A leucine on a strand of the small ribosomal subunit protein uS8c sat where the heavy and light chains of an antibody Fv met. Aromatic residues and asparagines preceded it along the strand, lysines followed it, and a nearby helix offered more charged side chains.

The target sequence was: MINDSISDLFTRIRNANLVKKDTVVVPFNKVNKSIVEILAQHGFISNYNFYLKKKNKSFFNLTLKFENKKPVIFKLQRISKPGCRIYTNSRNIPKTCGKIGVTILSTSKGIISDREAIKLNVGGELIGFIL

The starting antibody was: VH: QVQLVESGGGLVKPGGSLRLSCAASGFTFDDYDMTWIRQAPGQGLEWVSYISDTGIVIYYADSVKGRFTISRDNAKNSLFLQMNSLRVEDTAVYYCARTYEGSFFDVWGQGTTVTVSS VL: DIQMTQSPSSLSASVGDRVTITCRASQSTFSNLNWYQQKPGKAPKLLIYADDNLESGVPSRFSGSGSGTDFTLTISSLQPEDFATYYCQQDIYNPRYTFGQGTRLEIK

Predicted complex (target, then binder):
Amino acid sequence: MINDSISDLFTRIRNANLVKKDTVVVPFNKVNKSIVEILAQHGFISNYNFYLKKKNKSFFNLTLKFENKKPVIFKLQRISKPGCRIYTNSRNIPKTCGKIGVTILSTSKGIISDREAIKLNVGGELIGFIL
Amino acid sequence: QVQLVESGGGLVKPGGSLRLSCAASGFTFDDYDMTWIRQAPGQGLEWVSYISDTGIVIYYADSVKGRFTISRDNAKNSLFLQMNSLRVEDTAVYYCARTYEGSFFDVWGQGTTVTVSS
Amino acid sequence: DIQMTQSPSSLSASVGDRVTITCRASQSTFSNLNWYQQKPGKAPKLLIYADDNLESGVPSRFSGSGSGTDFTLTISSLQPEDFATYYCQQDIYNPRYTFGQGTRLEIK
């Protein structure tokens, strides 16, 4: 069964950036938490808050980042998809768009950026790319 | 039963160091973010530091940044706070707390007392 | 910086009274507000999470309300075991947290 909450997350962020919204609400789950943390750590969003309606109905509120009225996030691209998984080892992690972009990996150490995967000397599934 | 137990508090002189520990039991430790909160004598609650479930994301209160180091060992169900360059104003009861989805603290330890005094 | 101001700082009330404690944020965020109870010599205990949700095992006489910058904890019929200090708390930006200064409730 296709479960692509990551593509949903990326779509929500892209749509909010397109209409220049200051904030966007995205679902809370462990995968999205890791991606949101990567976005914040690398300066792609200004900050995030946790927002909770009920214990089983949690969300992030992301504060989006714009420079010269353009979104700081230029590109959010899913790499691995259901039915077409793409893996790499720690030596072959792609350096897309030089050193500006960030690749997201699912590893034995969790969902982490390419910078962290290199430090930890781990490979994994290529989830997405942020520019 | 879900439980957090702090240890490692004591009396120390200004400029000294202490290491606090928090032992977790009764829940899956590596599913939860963890937080240190302190309370000076007769005062309110003050957030000290946060560490994510993976240990990768860490934040500090400005009052302790550069002096305190939070860490966790998920294999040992343990949370730590290394406190260096201690000041008299760091005197407090230190609580570790389980952080529910980044929002609130649903489980607290009993606290461990740190006294910084010459 | 966002500050949480509780009112009153202390109060005395009789068993059976309705008690209201307020918490005001210096500016609005998209953060939830949470309430804790702390009895002397004990760790804090979660009462209310996400503005108005009662934590499991907390008596139904406790309730939370409010939004934006103004939040209220209400005890509908005060009991002797309710004497304590009460704190509000929010997460502000990225996992950073702030507490109100506390409200001491004394029972006559």

All structures and binding outcomes here were computed, not measured. Numbering runs sequentially along each chain, and antibody residues are labelled heavy or light. The starting antibody served as the baseline until a mutant outranked it.

The first mutant changed light N to V at position 53 and light D to T at position 91. The original residues hydrogen-bonded to the backbone of target K53 and F50, respectively. Predicted binding was weaker, and the baseline stayed. Both bonds disappeared, as did some heavy-chain contacts. Valine has no polar group, and threonine was probably too short to replace aspartate.

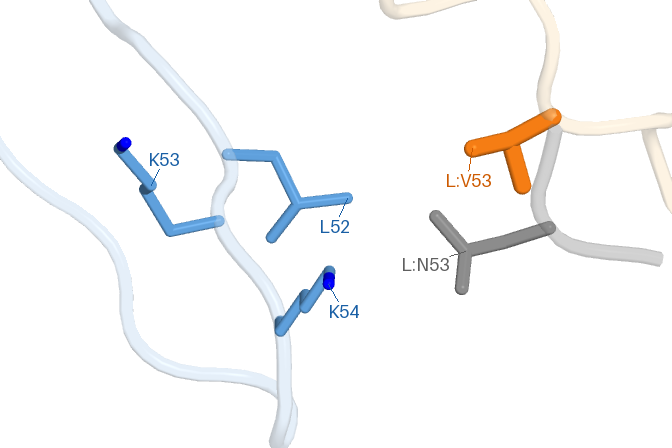
Light N to V at position 53 beside target L52, K53 and K54, with the old side chain gray, the new orange and the target blue. Each close-up shows one of several predicted models, with close polar atoms joined by dashes; only those that persist from model to model count as bonds in the text.

Next came light F to Y at position 30 and light Y to D at position 93, replacing rings that rested on target N61 and N47, respectively. This mutant ranked far worse and was dropped. It could not be placed reliably on the target, so no contacts explained the loss.

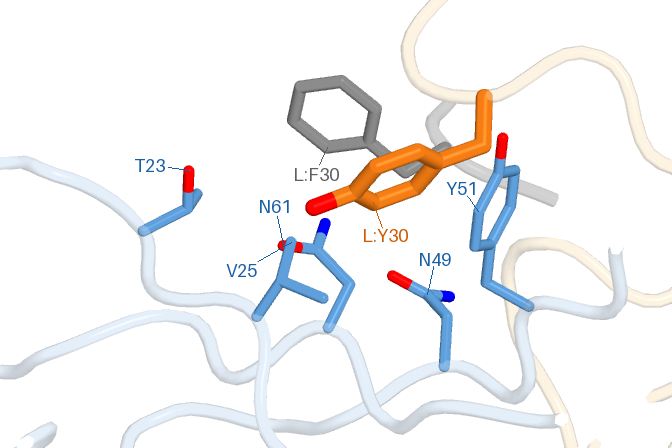
Light F to Y at position 30, overlaid on the baseline pose near target N49, Y51 and N61.

Heavy I56 touched target E116, while heavy Y100 lay against target L52 and K55 and bonded to the latter's backbone. The substitutions were I to Y at position 56 and Y to W at position 100. Predicted binding was far weaker, and neither was kept. No dependable pose emerged, leaving crowding by the larger rings only a guess.

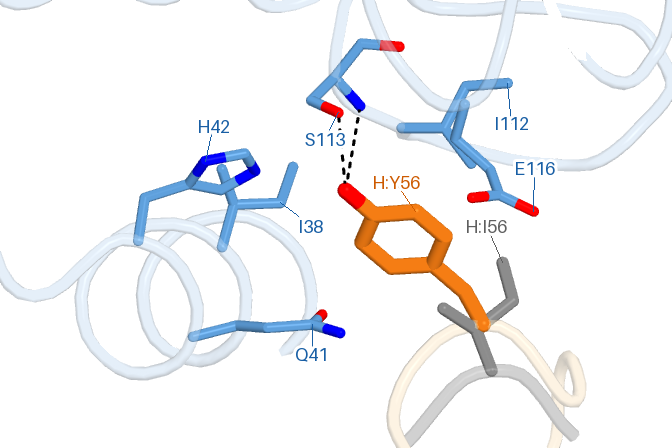
Heavy I to Y at position 56, near target I112 and E116.

Heavy F to T at position 104 was paired with light D to N at position 91. The phenylalanine had contacted target L52 and K55, and the aspartate the backbone of target F50. The pair ranked better and became the baseline. Heavy T104 only grazed target L52, but light N91 kept the backbone bond and added a hydrogen bond to target N49. An amide, which both donates and accepts, may have suited this strand, though neither substitution was tested alone.

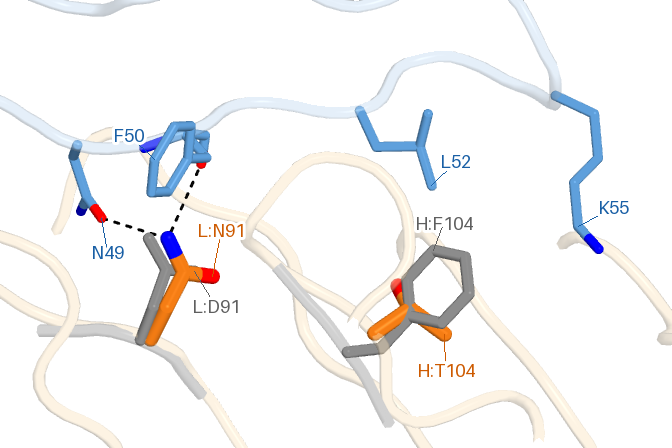
Light D to N at position 91 and heavy F to T at position 104, with target N49, F50, L52 and K55.

Heavy D53 formed salt bridges with target K30 and K33, and heavy S103 brushed target F50 and L52. Changing D to E at position 53 and S to N at position 103 was expected to hurt greatly, so the baseline stood. Heavy E53 bridged only to K33. Heavy N103 met target F50, but despite gains elsewhere, light P95 lost F50 and heavy Y100 lost target L52. The longer side chains may have shifted the fit.

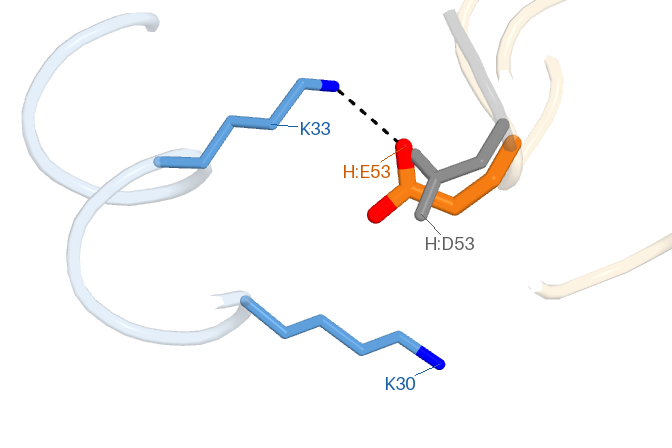
Heavy D to E at position 53, with target K30 and K33.

The next mutant carried light Y to F at position 93 and light N to R at position 94. Both old residues touched target N47, and the asparagine also bonded to the backbone of target Y48. The ranking was about the same, and the baseline was retained. Light F93 still touched N47, while light R94 bonded to it and reached target A40. Light N91 lost its bond to target F50, perhaps offsetting those gains.

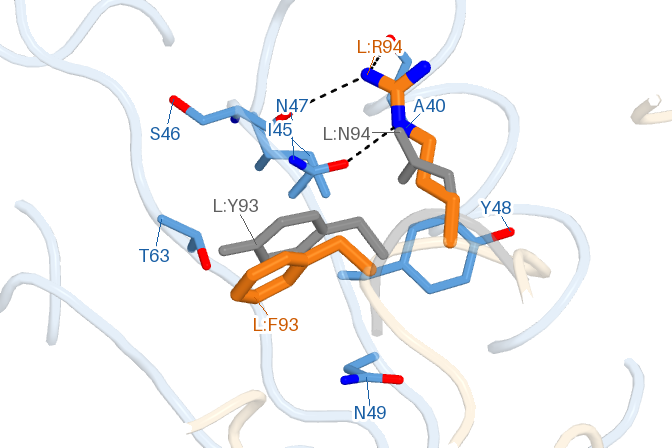
Light Y to F at position 93 and N to R at position 94, near target A40, N47 and Y48.

Heavy Y to E at position 100 accompanied light I to L at position 92. The tyrosine lay against target L52 and K55 and bonded to target N56, while the isoleucine skimmed target Y48 and N49. Predicted binding fell sharply, and the pair was discarded. Light L92 settled against N49, but heavy E100 held no stable contact, and light-chain contacts with target F50 and L52 were lost. A carboxylate was probably a poor cover for the leucine.

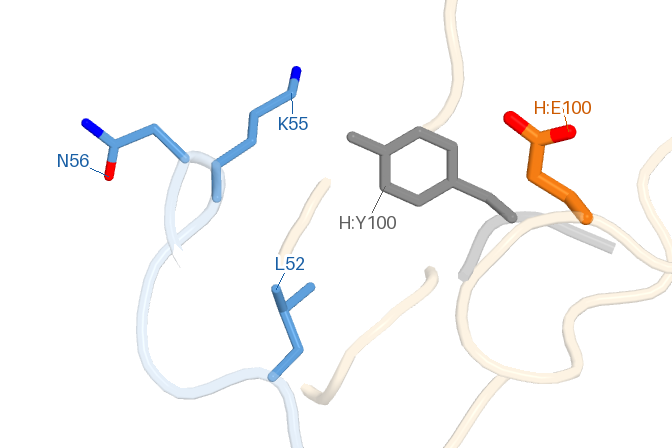
Heavy Y to E at position 100, with target L52, K55 and N56.

Light F30, resting on target N61, and light I92, skimming target Y48 and N49, were then changed together: F to I at position 30 and I to H at position 92. Predicted binding was stronger, and both entered the baseline. Light I30 kept the N61 contact and bonded through its backbone to N49, which light H92 scarcely reached. The smaller side chain at position 30 may have let the loop approach the strand.

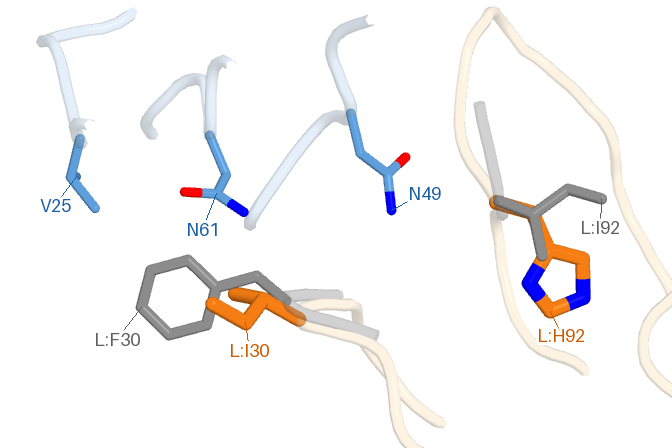
Light F to I at position 30 and I to H at position 92, near target V25, N49 and N61.

Another mutant combined heavy Y to S at position 50 with heavy E to V at position 101. The tyrosine had grazed target K33 and F50, and the glutamate had touched target F28 and bonded to target S58. It ranked far worse and was set aside. Heavy S50 made no lasting contact, and heavy V101 kept F28 without the bond. Light N94 also lost a bond to target Y48, although heavy Y59 gained one. Lost bulk, lost polarity or both could have been responsible.

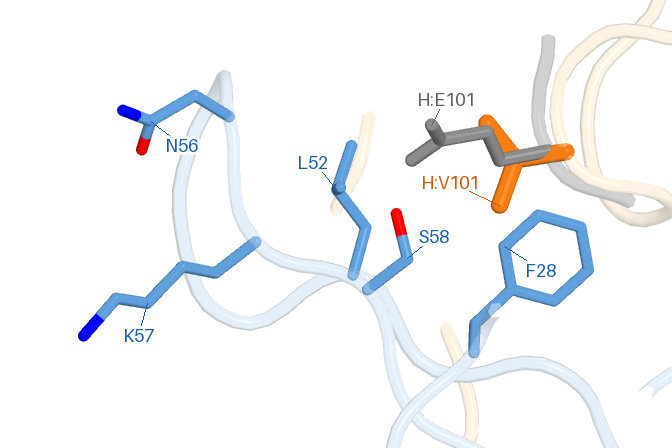
Heavy E to V at position 101, near target F28 and S58.

Heavy S to G at position 52, where serine brushed target K33 and E37, was tried with heavy Y to E at position 100, where tyrosine engaged target L52, K55 and N56. The baseline stayed, because predicted binding was far weaker. The pose was too uncertain to interpret, but the result again suggested that glutamate could not replace this ring.

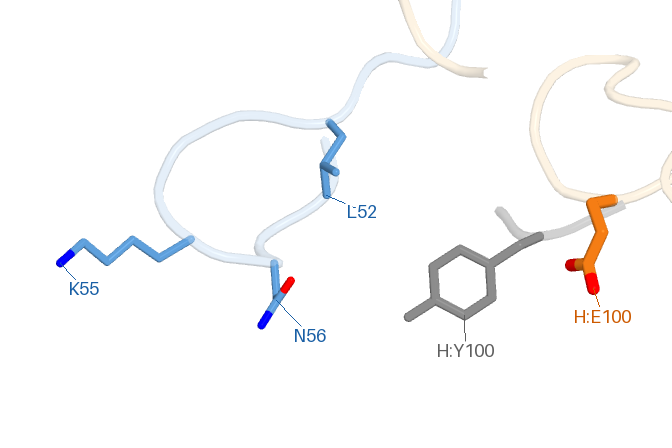
Heavy Y to E at position 100, beside target L52, K55 and N56.

Heavy V57 touched target E37, and the framework residue light Y49 lay against target L52, K54 and K55. With V to I at position 57 and Y to F at position 49, the mutant ranked worse and was not kept. Those contacts all survived, and heavy I57 even reached target Q41, so the contacts did not explain the decline.

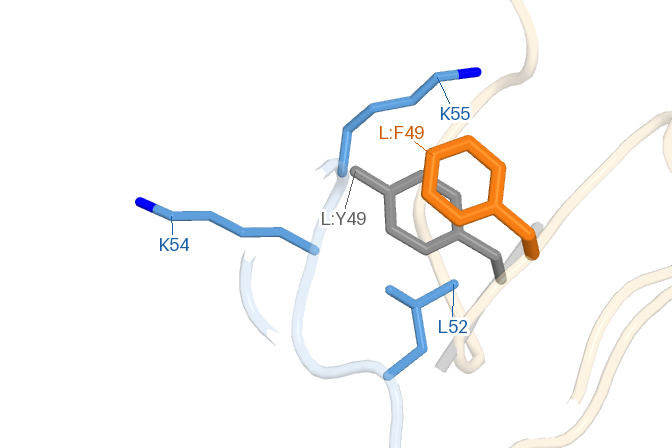
Light Y to F at position 49, with target L52, K54 and K55.

Heavy Y to T at position 50 came with light Y to F at position 93. The heavy tyrosine had grazed target K33 and F50, and the light one had rested on target N47 and N49. The pair was expected to hurt and was dropped. Light F93 preserved its contacts, whereas heavy T50 had no stable partner, and heavy Y59 again bonded to target Y48. Since light F93 had been tolerated earlier, losing the heavy ring seemed the likelier cause.

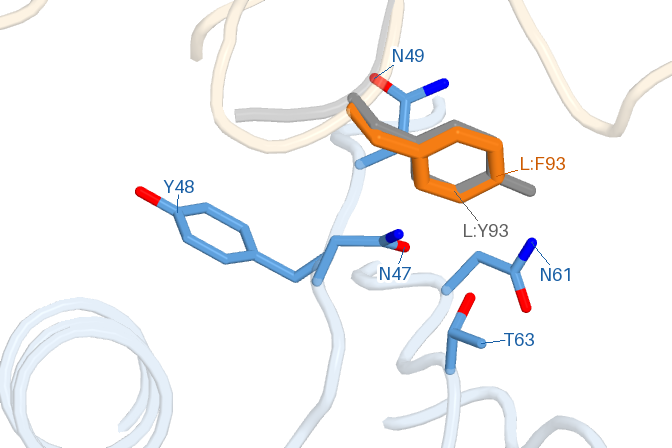
Light Y to F at position 93, near target N47 and N49.

In the baseline, heavy I56 only just reached target I112, and heavy S103 touched target L52. The next substitutions were I to F at position 56 and S to T at position 103. They ranked better and were carried forward. Heavy F56 now pressed against I112, and heavy T103 against target F50. Each plausibly buried more nonpolar surface, though their shares could not be separated.

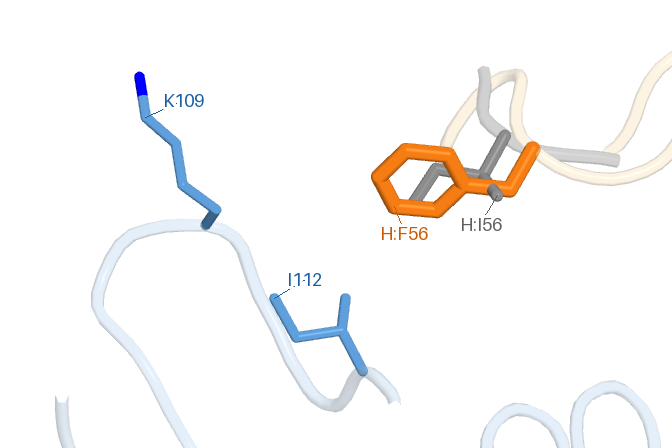
Heavy I to F at position 56, with target K109 and I112.

Heavy T to I at position 99, which had no regular target partner, was joined by light Y to D at position 93, which touched target N47. Predicted binding was essentially unchanged, so the baseline remained. Heavy I99 stayed out of contact and light D93 still met N47, while heavy E101 and light N94 gained contacts. This apparent tolerance of aspartate suggested that light Y30 had caused the second mutant's decline, although the backgrounds differed.

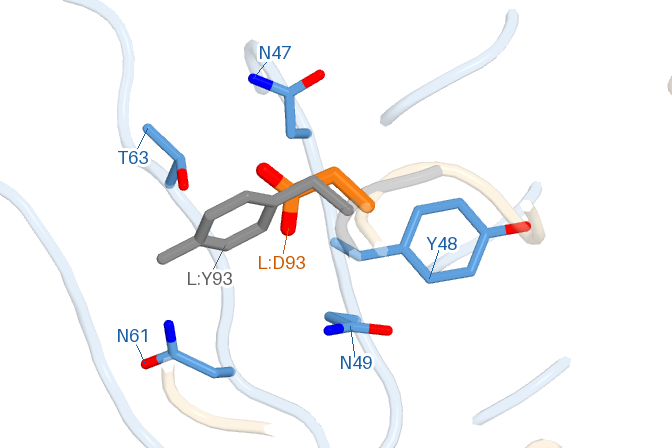
Light Y to D at position 93, near target N47, Y48 and N49.

Heavy D33 formed a salt bridge with target K33, while light I30 bonded to target N49 and touched target Y51 and N61. Substituting D to E at position 33 and I to L at position 30 weakened predicted binding, and neither was retained. These interactions all persisted, with heavy E33 also leaning on K33, so they offered no clear explanation.

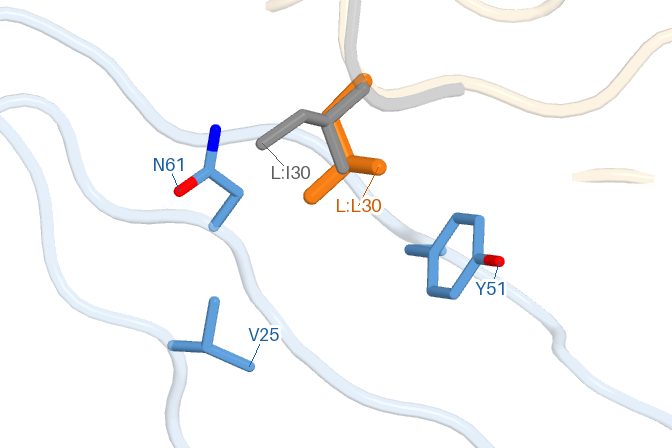
Light I to L at position 30, with target V25, Y51 and N61.

Heavy G to H at position 102 was combined with light P to R at position 95. The glycine had brushed target F50, and the proline had nestled against target Y48 and F50. The mutant ranked far worse and was rejected. No trustworthy pose was found. Possibly the larger side chains lacked room near F50, or the loops needed the backbone shapes of glycine and proline.

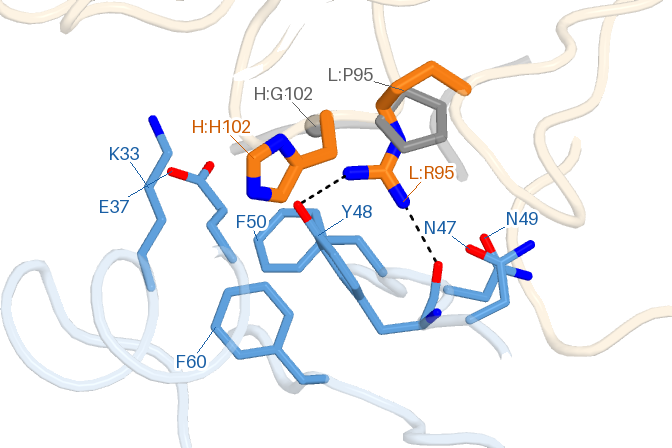
Light P to R at position 95 and heavy G to H at position 102, near target Y48 and F50.

Heavy S to G at position 52 returned alongside heavy Y to S at position 100. The old serine skimmed target K33 and E37, and the tyrosine covered target L52. Predicted binding was weaker, leaving the baseline in place. Heavy G52 grazed only K33, and heavy S100 held no contact. Heavy E101 also lost target F28, and light E55 its salt bridge to target K55, suggesting that the tyrosine supported neighbouring contacts.

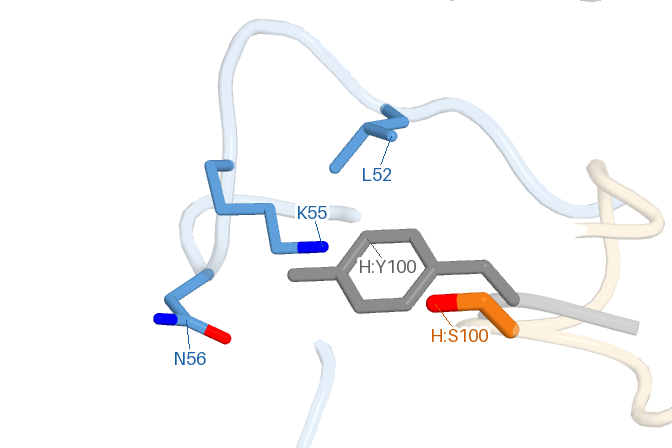
Heavy Y to S at position 100, with target L52, K55 and N56.

The best design carried heavy F56, T103 and T104 with light I30, N91 and H92. It ranked far better than the start, and its interface was predicted with confidence.

Its sequence was: VH: QVQLVESGGGLVKPGGSLRLSCAASGFTFDDYDMTWIRQAPGQGLEWVSYISDTGFVIYYADSVKGRFTISRDNAKNSLFLQMNSLRVEDTAVYYCARTYEGTTFDVWGQGTTVTVSS VL: DIQMTQSPSSLSASVGDRVTITCRASQSTISNLNWYQQKPGKAPKLLIYADDNLESGVPSRFSGSGSGTDFTLTISSLQPEDFATYYCQQNHYNPRYTFGQGTRLEIK

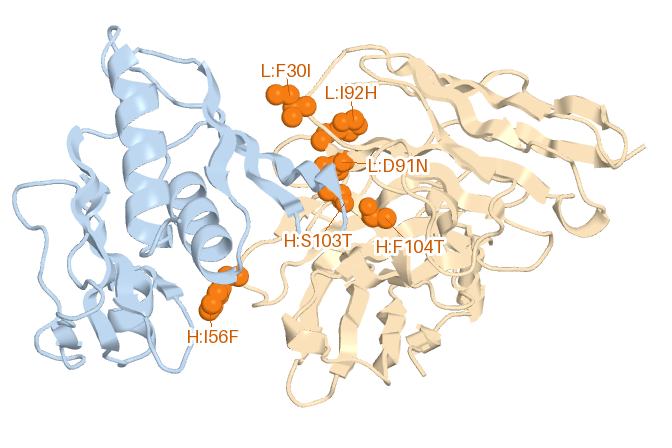
The final complex, with the target pale blue, the antibody pale orange and the substituted side chains as orange spheres.

The predictions favored a binder that followed the target strand from N47 to L52, with hydrogen-bonding amides at light positions 32, 91 and 94 and isoleucine at light 30. Tyrosines at heavy 100 and light 49 covered target L52, light P95 and heavy T103 met target F50, and phenylalanine at heavy 56 reached target I112. Acidic side chains completed the site: aspartates at heavy 31, 33 and 53 for target K30 and K33, light E55 for target K55, and heavy E101 for target S58. Light position 93 appeared permissive.

Because substitutions came in pairs, preferences at single positions remained inferences. The predictions disfavored mutants that replaced heavy Y100 or Y50, lengthened heavy D33 or D53, removed the light chain's polar anchors at positions 53 and 91, or put bulky residues at heavy 102 and light 95.